# A nanobody against a haloacid dehalogenase

The surface covered by this nanobody, on a haloacid dehalogenase from Phycisphaerae, combined short stretches of helix, a strand and the loops around them. It presented aromatic and aliphatic side chains, charges of both signs and exposed backbone.

Target sequence: MLICFDLGEVLVRVQPNWSVALNLQVTEGDWSDLERAHQTGLIDREDFLVGMSRRLEVPVEAVAAAHDGWILGEMKGAVSLLAELQAAGHLTACLSNTCDCHWRVMKKWPIFRHLNHVYASHLLGAFKPEPSIYRAFSADIGIADDEIVFFDDRLLNVEAAASLGWQAIHLPVGADPVPRIRQALGASGLI

Starting nanobody: QVQLQESGGGLVQAGGSLRVSCAASGRSLRTYTLAWFRQAPGKEREFLAAMSVRGGTGYGDSVRGRFTISRDYAKNSVDLQLDGLRPEDTAVYYCAANLGLSITTDEDEYDYWGQGTQVTVSS

Backbone model:
């Protein structure tokens, strides 16, 4: 089987909102076009930070510190989980809505060495829950849709994957995801 | 972790052509920016060509118009076509991969490297 994971709130710890660290009274809509462009790879880190700095009237370095600080680190037990799945003969992957800024930090982490395949929205030029990102994933990896198990904290992403024939499992935010992943895989006889 | 292996090096006469190839195992190269470098004896490693995740290309000045980078998703490989070869093109040719969006000429930004393949151009 291929076991595919979201990053944020699944394998990676994240904060709820990075713009609060800038002490700004801005709505999500004020910069959503820049964030979407960054998450689909239309603009890189430099263009994103400059664009956000201008729109928010905050120094580039302050935007960078707040935006990078959204990612807190690897989820507890994620590395050992990935190592166990590989030892059991499974392939492991990620499929994340993320961006150049966060990817430059995360790609150096041990969980990336333990993933067999790594896919992200900014590298694929597509975004969950759009069907095209899932199709690009399965076409590139060359695995049948019914051989893919997918964990994501966002219900819309799970439902989109399930509609394409993936075995998609919703992990609502709130409880530790790694024990819940182990329980779901155990119930399926995969571990 | 991606493992890179170069092939296709050898001896060629000046003015000739050669194709070097880099095959990957362990991971798909689809999400990697891919590059070729070379190192001649006693010289620093030199950037030759790169291809971004989206297919954009960049070339070093010494090889622009003579070398062509391409990738083959089905073979999980990146190739460098070497045309108009000169004796000064004699070097070990390395492929490299960076898990990232943008092309860079900075060798320290590439996370994975092959062992290299020797290209020798005789006069």
């Amino acid at each position: 089987m291929l076991i595919c994971f979201d990053l944020g709130e699944v394998l990676v710890r994240v904060q709820p909102n990075w713009s609060v660290a800038l002490n700004l009274q801005v709505t999500e809509g004020d910069w959503s076009d820049l964030e979407r462009a960054h998450q689909t790879g239309l603009i890189d880190r430099e263009d994103f930070l400059v664009g956000m700095s201008r729109r928010l009237e905050v120094p580039v370095e302050a935007v960078a510190a707040a935006h990078d600080g959204w990612i807190l680190g690897e989820m507890k037990g994620a590395v050992s989980l990935l190592a166990e799945l590989q030892a059991a003969g499974h392939l492991t992957a990620c499929l994340s809505n993320t961006c150049d800024c966060h990817w430059r930090v995360m790609k150096k982490w041990p969980i990336f060495r333990h993933l067999n395949h790594v896919y992200a929205s900014h590298l694929l030029g597509a975004f969950k829950p759009e069907p095209s990102i899932y199709r690009a994933f399965s076409a590139d990896i060359g695995i049948a849709d019914d051989e893919i198990v997918f964990f994501d904290d966002r219900l819309l992403n799970v439902e989109a994957a399930a509609s394409l024939g993936w075995q998609a499992i919703h992990l609502p935010v709130g409880a530790d995801p790694v024990p819940r992943i182990r329980q779901a895989l155990g119930a399926s006889g995969l571990i | 972790q991606v493992q890179l292996q170069e092939s296709g090096g050898g001896l060629v006469q000046a003015g000739g052509s050669l194709r070097v190839s880099c095959a990957a195992s362990g991971r798909s190269l689809r999400t990697y920016t891919l590059a070729w470098f070379r190192q001649a004896p006693g010289k620093e490693r030199e950037f030759l060509a790169a291809m971004s995740v989206r297919g954009g290309t960049g070339y070093g000045d010494s090889v622009r118009g003579r070398f062509t980078i391409s990738r083959d998703y089905a073979k999980n490989s990146v190739d460098l076509q070497l045309d108009g070869l000169r004796p000064e093109d004699t070097a070990v040719y390395y492929c490299a991969a960076n898990l990232g969006l943008s092309i860079t000429t900075d060798e320290d930004e590439y996370d994975y490297w092959g062992q290299g393949t020797q290209v020798t151009v005789s006069s």

Every structure and outcome here was computed, and none was tested by experiment. Numbering runs sequentially along each chain and follows no antibody scheme.

At the start, the binder's CDR1 loop stretched from target Phe112 to Asp140, CDR2 lay against target Gly41 and Leu123, and CDR3 ran from target Trp103 and Lys107 to Asp44. Each round mutated the parent, meaning the best design so far, and was judged against it.

## The three binding loops

Round 1 made Leu99Phe in CDR3, and the variant underperformed in silico. The binder's leucine had packed against target Trp103, Lys107 and Val118 while its backbone hydrogen-bonded to Lys107. Phenylalanine gave no reliable pose, so its contacts could not be read. Hydrophobic character alone was apparently not enough here.

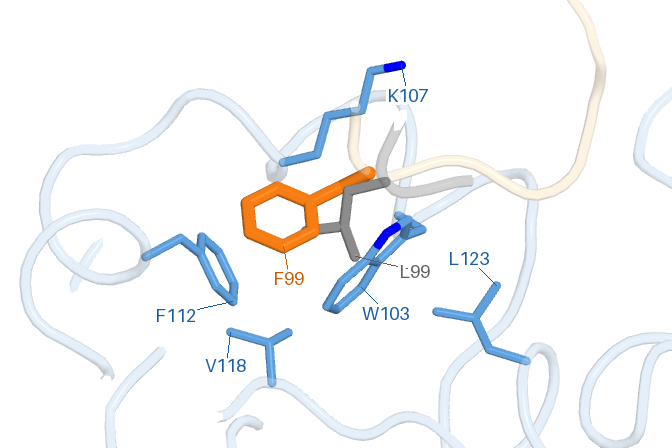
Leu99Phe near target Trp103, Lys107, Phe112, Val118 and Leu123, with the old side chain gray, the new one orange and target residues blue. Each close-up shows one of several predicted models, with close polar atoms joined by dashes; the text follows the consensus of the predictions, so the two can differ.

In round 2, Val53Pro in CDR2 left the modelled interaction about the same. Proline, also small and nonpolar, rested on target Leu123 as valine had. Binder Arg54 gained contact with target Gly125, binder Leu101 traded target Asp44 for His122, and binder Asp111 lost its salt bridge to target Lys107. The parent was kept.

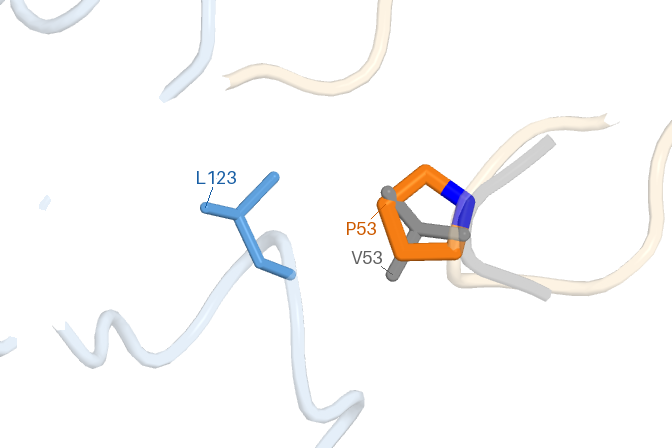
Val53Pro beside target Leu123.

Ser28Ala, in CDR1, came out behind in the prediction in round 3. The binder's serine had hydrogen-bonded to target Asp140, which a methyl side chain cannot do. That loss may explain why the variant could not be placed with confidence.

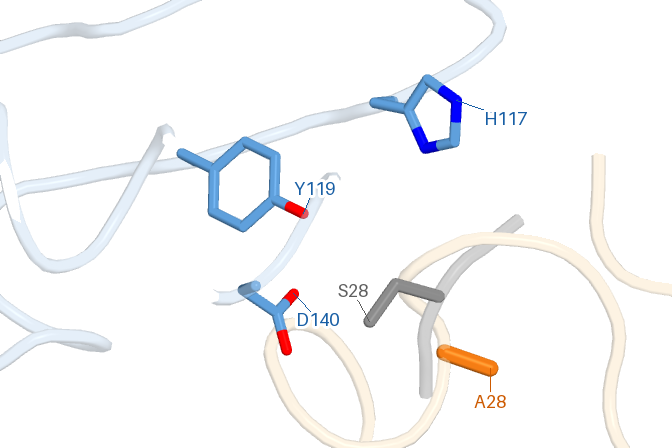
Ser28Ala laid onto the parent's pose, with target His117, Tyr119 and Asp140.

Round 4 combined Arg27Asp, Thr31Met, Arg54Thr and Gly100Arg, and the modelled interaction got weaker. Binder Arg27 had hydrogen-bonded to the backbone of target Phe112 and Leu115, and Arg54 to that of Thr40. Binder Thr31 had packed on target Leu123, while Gly100 grazed Trp103, Lys107 and Leu123. No dependable pose emerged. Lost hydrogen bonds or added bulk could have been responsible, but no one mutation could be blamed.

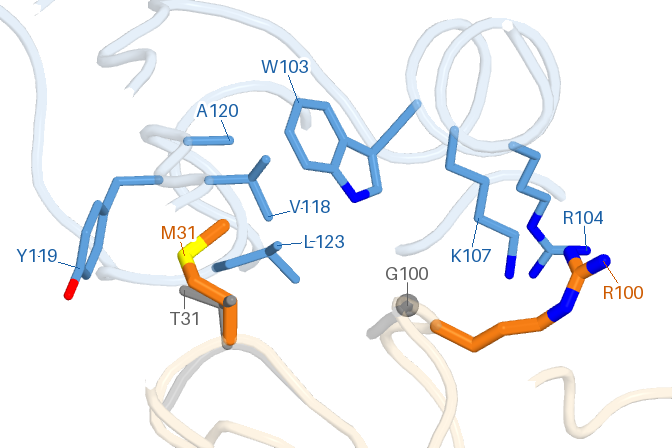
Thr31Met and Gly100Arg laid onto the parent's pose, among target Trp103, Arg104, Lys107, Tyr119 and Leu123.

Ser102Lys, the CDR3 mutation of round 5, was expected to reduce affinity. The binder's serine had only brushed target Asp44 and Arg104, and lysine left the pose uncertain. A long positive side chain might have been repelled by Arg104, despite the nearby aspartate.

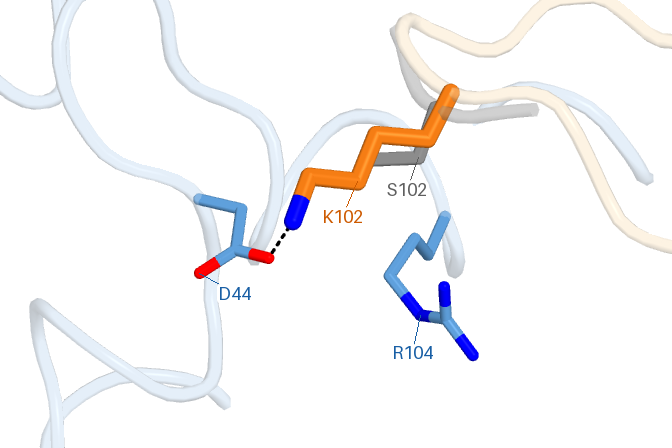
Ser102Lys near target Asp44 and Arg104.

Round 6 tried Leu99Ile, which underperformed in silico. Leucine's packing on target Trp103, Lys107 and Val118 gave way to an unreliable pose. Isoleucine is the same size but branches closer to the backbone, suggesting that shape mattered at this site.

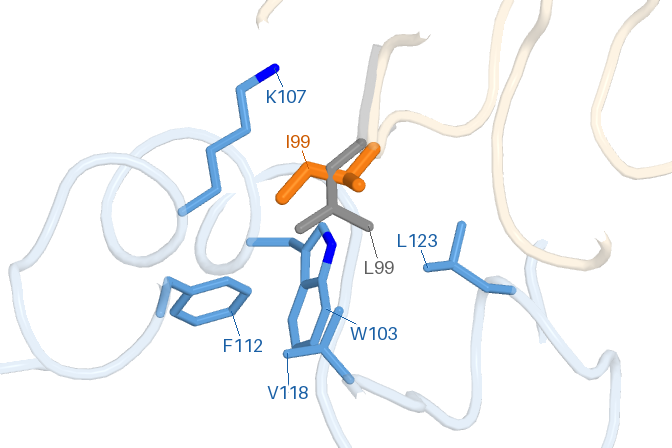
Leu99Ile with target Trp103, Lys107, Phe112, Val118 and Leu123.

## CDR1 and the surface around Asp140

With Ser28Pro in round 7, the modelled interaction got weaker. Proline has no donor to replace the serine's hydrogen bond to target Asp140, and it also constrains the backbone. Either could have contributed to the lack of a credible pose.

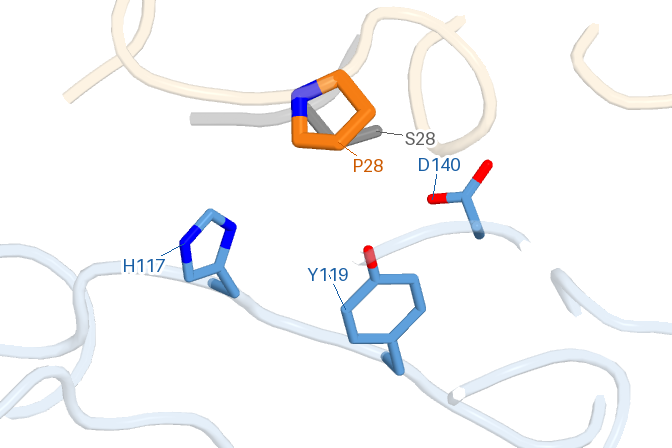
Ser28Pro near target His117, Tyr119 and Asp140.

Round 8 made Ser28Thr, and it came out behind in the prediction. Threonine retained a hydroxyl that could in principle reach target Asp140, yet the complex was not confidently modelled. Possessing a donor was evidently insufficient, perhaps because the extra methyl group hindered its orientation.

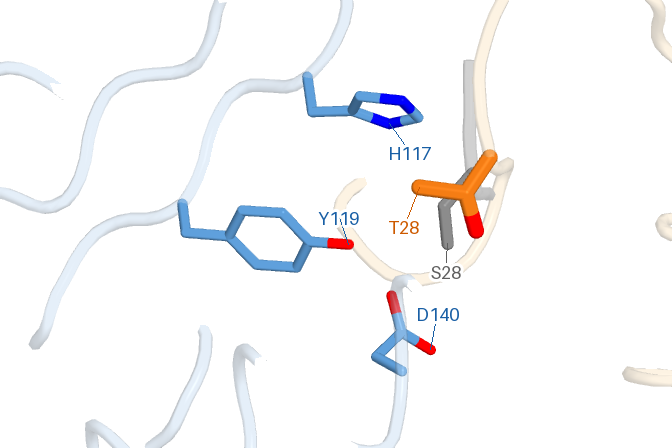
Ser28Thr beside target His117, Tyr119 and Asp140.

Arg27Tyr, Ser28Pro, Arg30Leu and Leu99Lys together underperformed in silico in round 9. They replaced the binder arginine that bonded to target Phe112 and Leu115, both residues touching target Asp140, and the leucine against target Trp103. No trustworthy pose resulted. Ser28Pro had already been unfavorable alone, so little could be concluded about the other three.

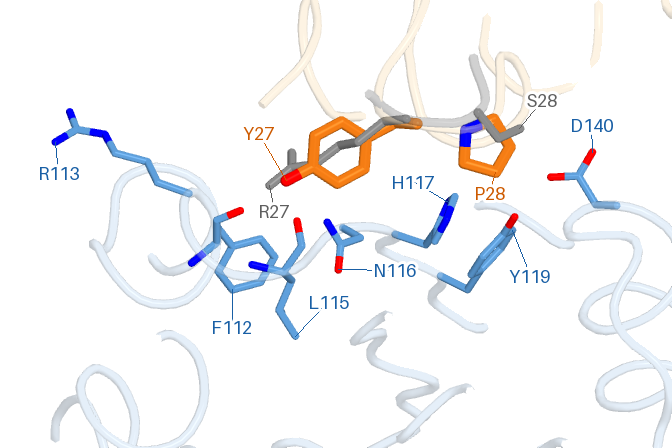
Arg27Tyr and Ser28Pro laid onto the parent's pose, with target Phe112, Leu115, Asn116, Tyr119 and Asp140.

Round 10 made Ser28Arg, which was expected to enhance affinity greatly. Where serine had offered one hydrogen bond, arginine formed a salt bridge with target Asp140, hydrogen-bonded to its backbone and packed against it. Length, positive charge and multiple donors plausibly let it engage the aspartate as serine, alanine, proline and threonine could not. This variant became the parent.

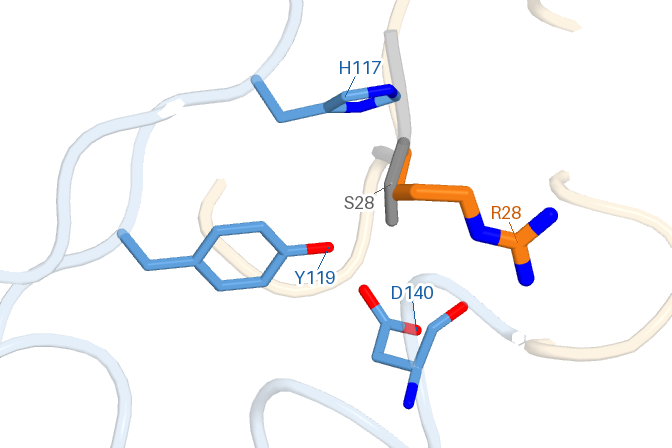
Ser28Arg with target His117, Tyr119 and Asp140.

In round 11, Thr31Ser weakened the modelled interaction. In the new parent, binder Thr31 packed on target Tyr119 and Leu123. Serine gave up that packing and hydrogen-bonded to the backbone of target Val118, while binder Arg30 gained a bond to the backbone of target Leu123. The nonpolar contact of threonine's methyl group seemed to be worth more than these new bonds.

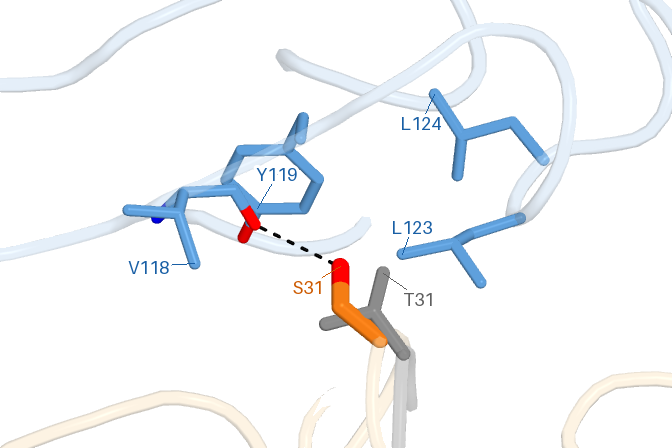
Thr31Ser among target Val118, Tyr119, Leu123 and Leu124.

## CDR3 and the surface around Trp103

Leu99Trp outperformed the parent in silico in round 12. Tryptophan kept leucine's packing, which in this parent covered target Trp103, Lys107, Phe112 and Val118, and had backbone hydrogen bonds with Trp103 as well as Lys107. Binder Asp111 switched its salt bridge from target Lys107 to Lys108, and binder Arg27 lost contact with target Val118. The broad indole and added bond may have helped, although bulk alone would not explain phenylalanine's result in the starting design. Trp99 was carried forward.

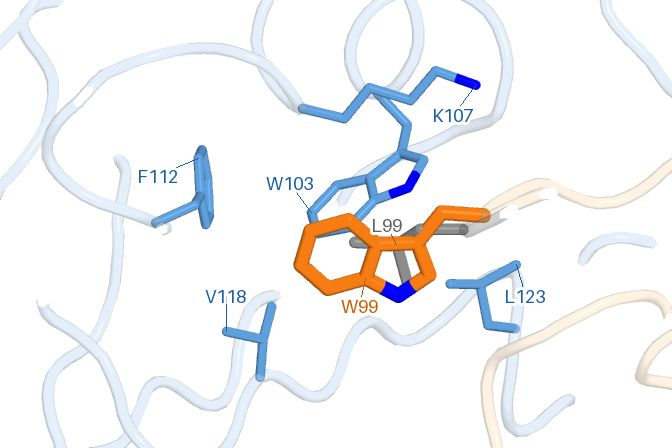
Leu99Trp against target Trp103, Lys107, Phe112, Val118 and Leu123.

Round 13 introduced Leu101Met, with essentially no change in predicted affinity. The binder's leucine had touched target Gly41, Asp44, Asp100, His122 and Leu123, and methionine kept only the first three. This largely polar patch appeared to accept either aliphatic side chain. The parent retained leucine.

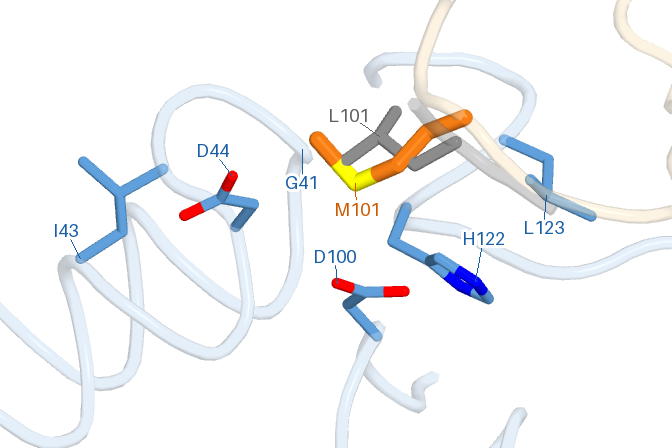
Leu101Met near target Gly41, Asp44, Asp100, His122 and Leu123.

Trp99Tyr came out behind in the prediction in round 14. Tyrosine still packed on target Trp103, Lys107 and Phe112, but lost Val118 and both backbone hydrogen bonds, and the salt bridge from binder Asp111 to target Lys108 disappeared. Binder Arg27 and Thr31 gained contacts with target Val118, and Arg27 a bond to Asn116, apparently without compensating. Like phenylalanine, tyrosine may have had a less suitable shape than tryptophan.

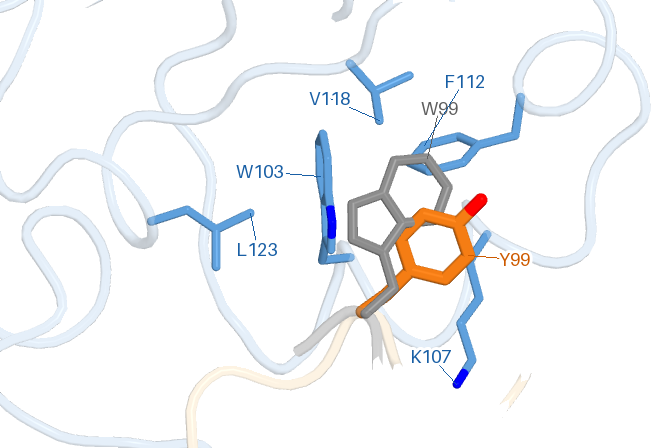
Trp99Tyr with target Trp103, Lys107, Phe112, Val118 and Leu123.

## The surface from Phe112 to Leu123

Round 15 made Arg27Lys in CDR1 and was expected to reduce affinity. The binder's arginine had hydrogen-bonded to the backbone of both target Phe112 and Leu115, whereas lysine reached only Leu115. Charge was conserved, so the difference probably lay in the guanidinium group's ability to span neighboring carbonyls.

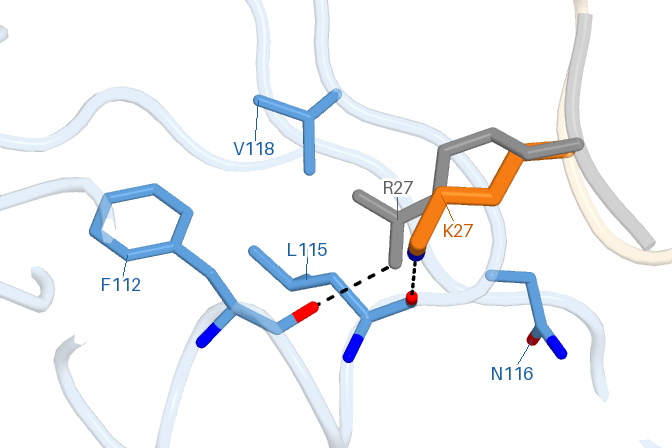
Arg27Lys beside target Phe112, Leu115, Asn116 and Val118.

With Thr31Tyr in round 16, the modelled interaction got far weaker. Threonine had sat against target Tyr119 and Leu123, and tyrosine yielded no convincing pose. The ring was probably too large for that space.

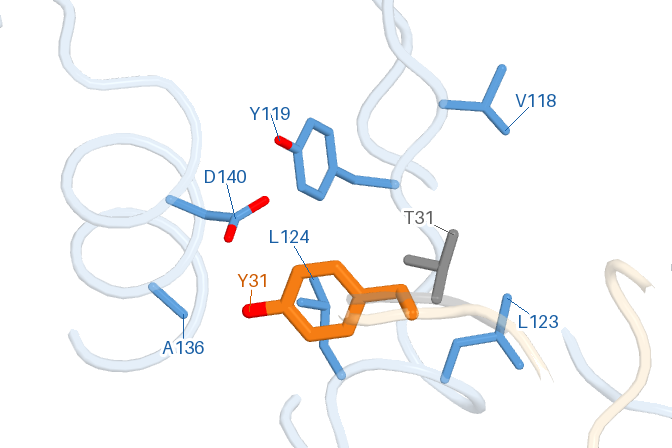
Thr31Tyr among target Val118, Tyr119, Leu123, Leu124 and Asp140.

Round 17 combined Thr31Val, Arg54His, Trp99Leu and Leu101Met, and the variant outperformed the parent in silico. Binder Val31, close to threonine in shape, kept the packing on target Tyr119 and Leu123. His54 exchanged arginine's hydrogen bond to the backbone of target Gly41 for one to that of His122, and packed on Leu123. The restored Leu99 lost target Phe112 and the bond to Trp103, while Met101 kept all of leucine's partners except Leu123.

Elsewhere, binder Arg27 gained a bond to the backbone of target Asn116 and packing on Val118, binder Ser102 bonded to target Arg104, and binder Asp111 lost its salt bridge. Since Leu101Met had been neutral alone and leucine had trailed tryptophan at position 99, Val31 and His54 were plausible contributors, but neither was tested separately. All four mutations were kept.

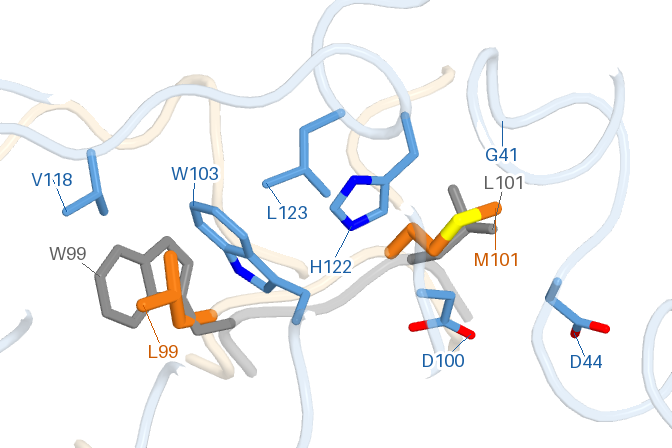
Leu101Met and Trp99Leu with target Gly41, Asp44, Asp100, Trp103, Val118, His122 and Leu123.

## The whole interface

The round 17 variant was the best design overall. It differed from the start by Ser28Arg, Thr31Val, Arg54His and Leu101Met, had a confidently modelled interface and came out far ahead of the start in the prediction.

Final nanobody: QVQLQESGGGLVQAGGSLRVSCAASGRRLRVYTLAWFRQAPGKEREFLAAMSVHGGTGYGDSVRGRFTISRDYAKNSVDLQLDGLRPEDTAVYYCAANLGMSITTDEDEYDYWGQGTQVTVSS

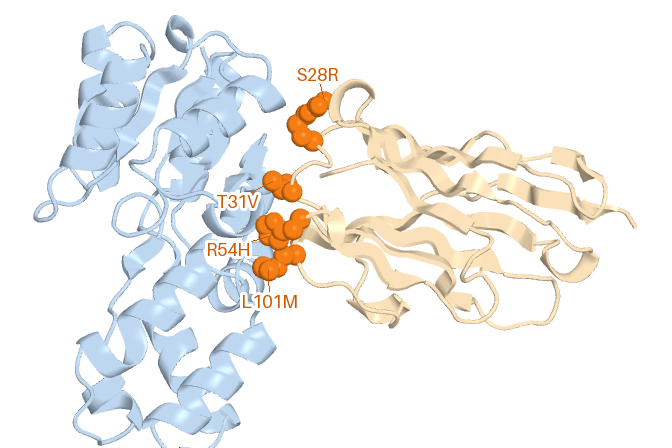
The final complex, with the target pale blue, the binder pale orange and side chains that differ from the start as orange spheres.

The predictions favored two arginines in the binder's CDR1: one at position 28 to pair with target Asp140, and one at 27 to bond to the backbone around target Phe112 and Leu115. They also favored a compact, branched residue at 31, threonine or valine, against target Tyr119 and Leu123. Binder Arg30, Val53 and His54 surrounded the same Leu123 in the best design.

In CDR3, the models preferred leucine or tryptophan at 99, packed on target Trp103, Lys107 and Val118 with a backbone bond to Lys107. Binder Asn98 and Ser102 added hydrogen bonds to target Lys107 and Arg104. Position 101 tolerated leucine or methionine, and position 53 valine or proline.

The predictions disfavored lysine at 27 or 102; alanine, proline or threonine at 28; serine and especially tyrosine at 31; and phenylalanine, isoleucine or tyrosine at 99. Several of these were conservative substitutions, suggesting that this surface selected for a side chain's shape and reach as well as its chemical class.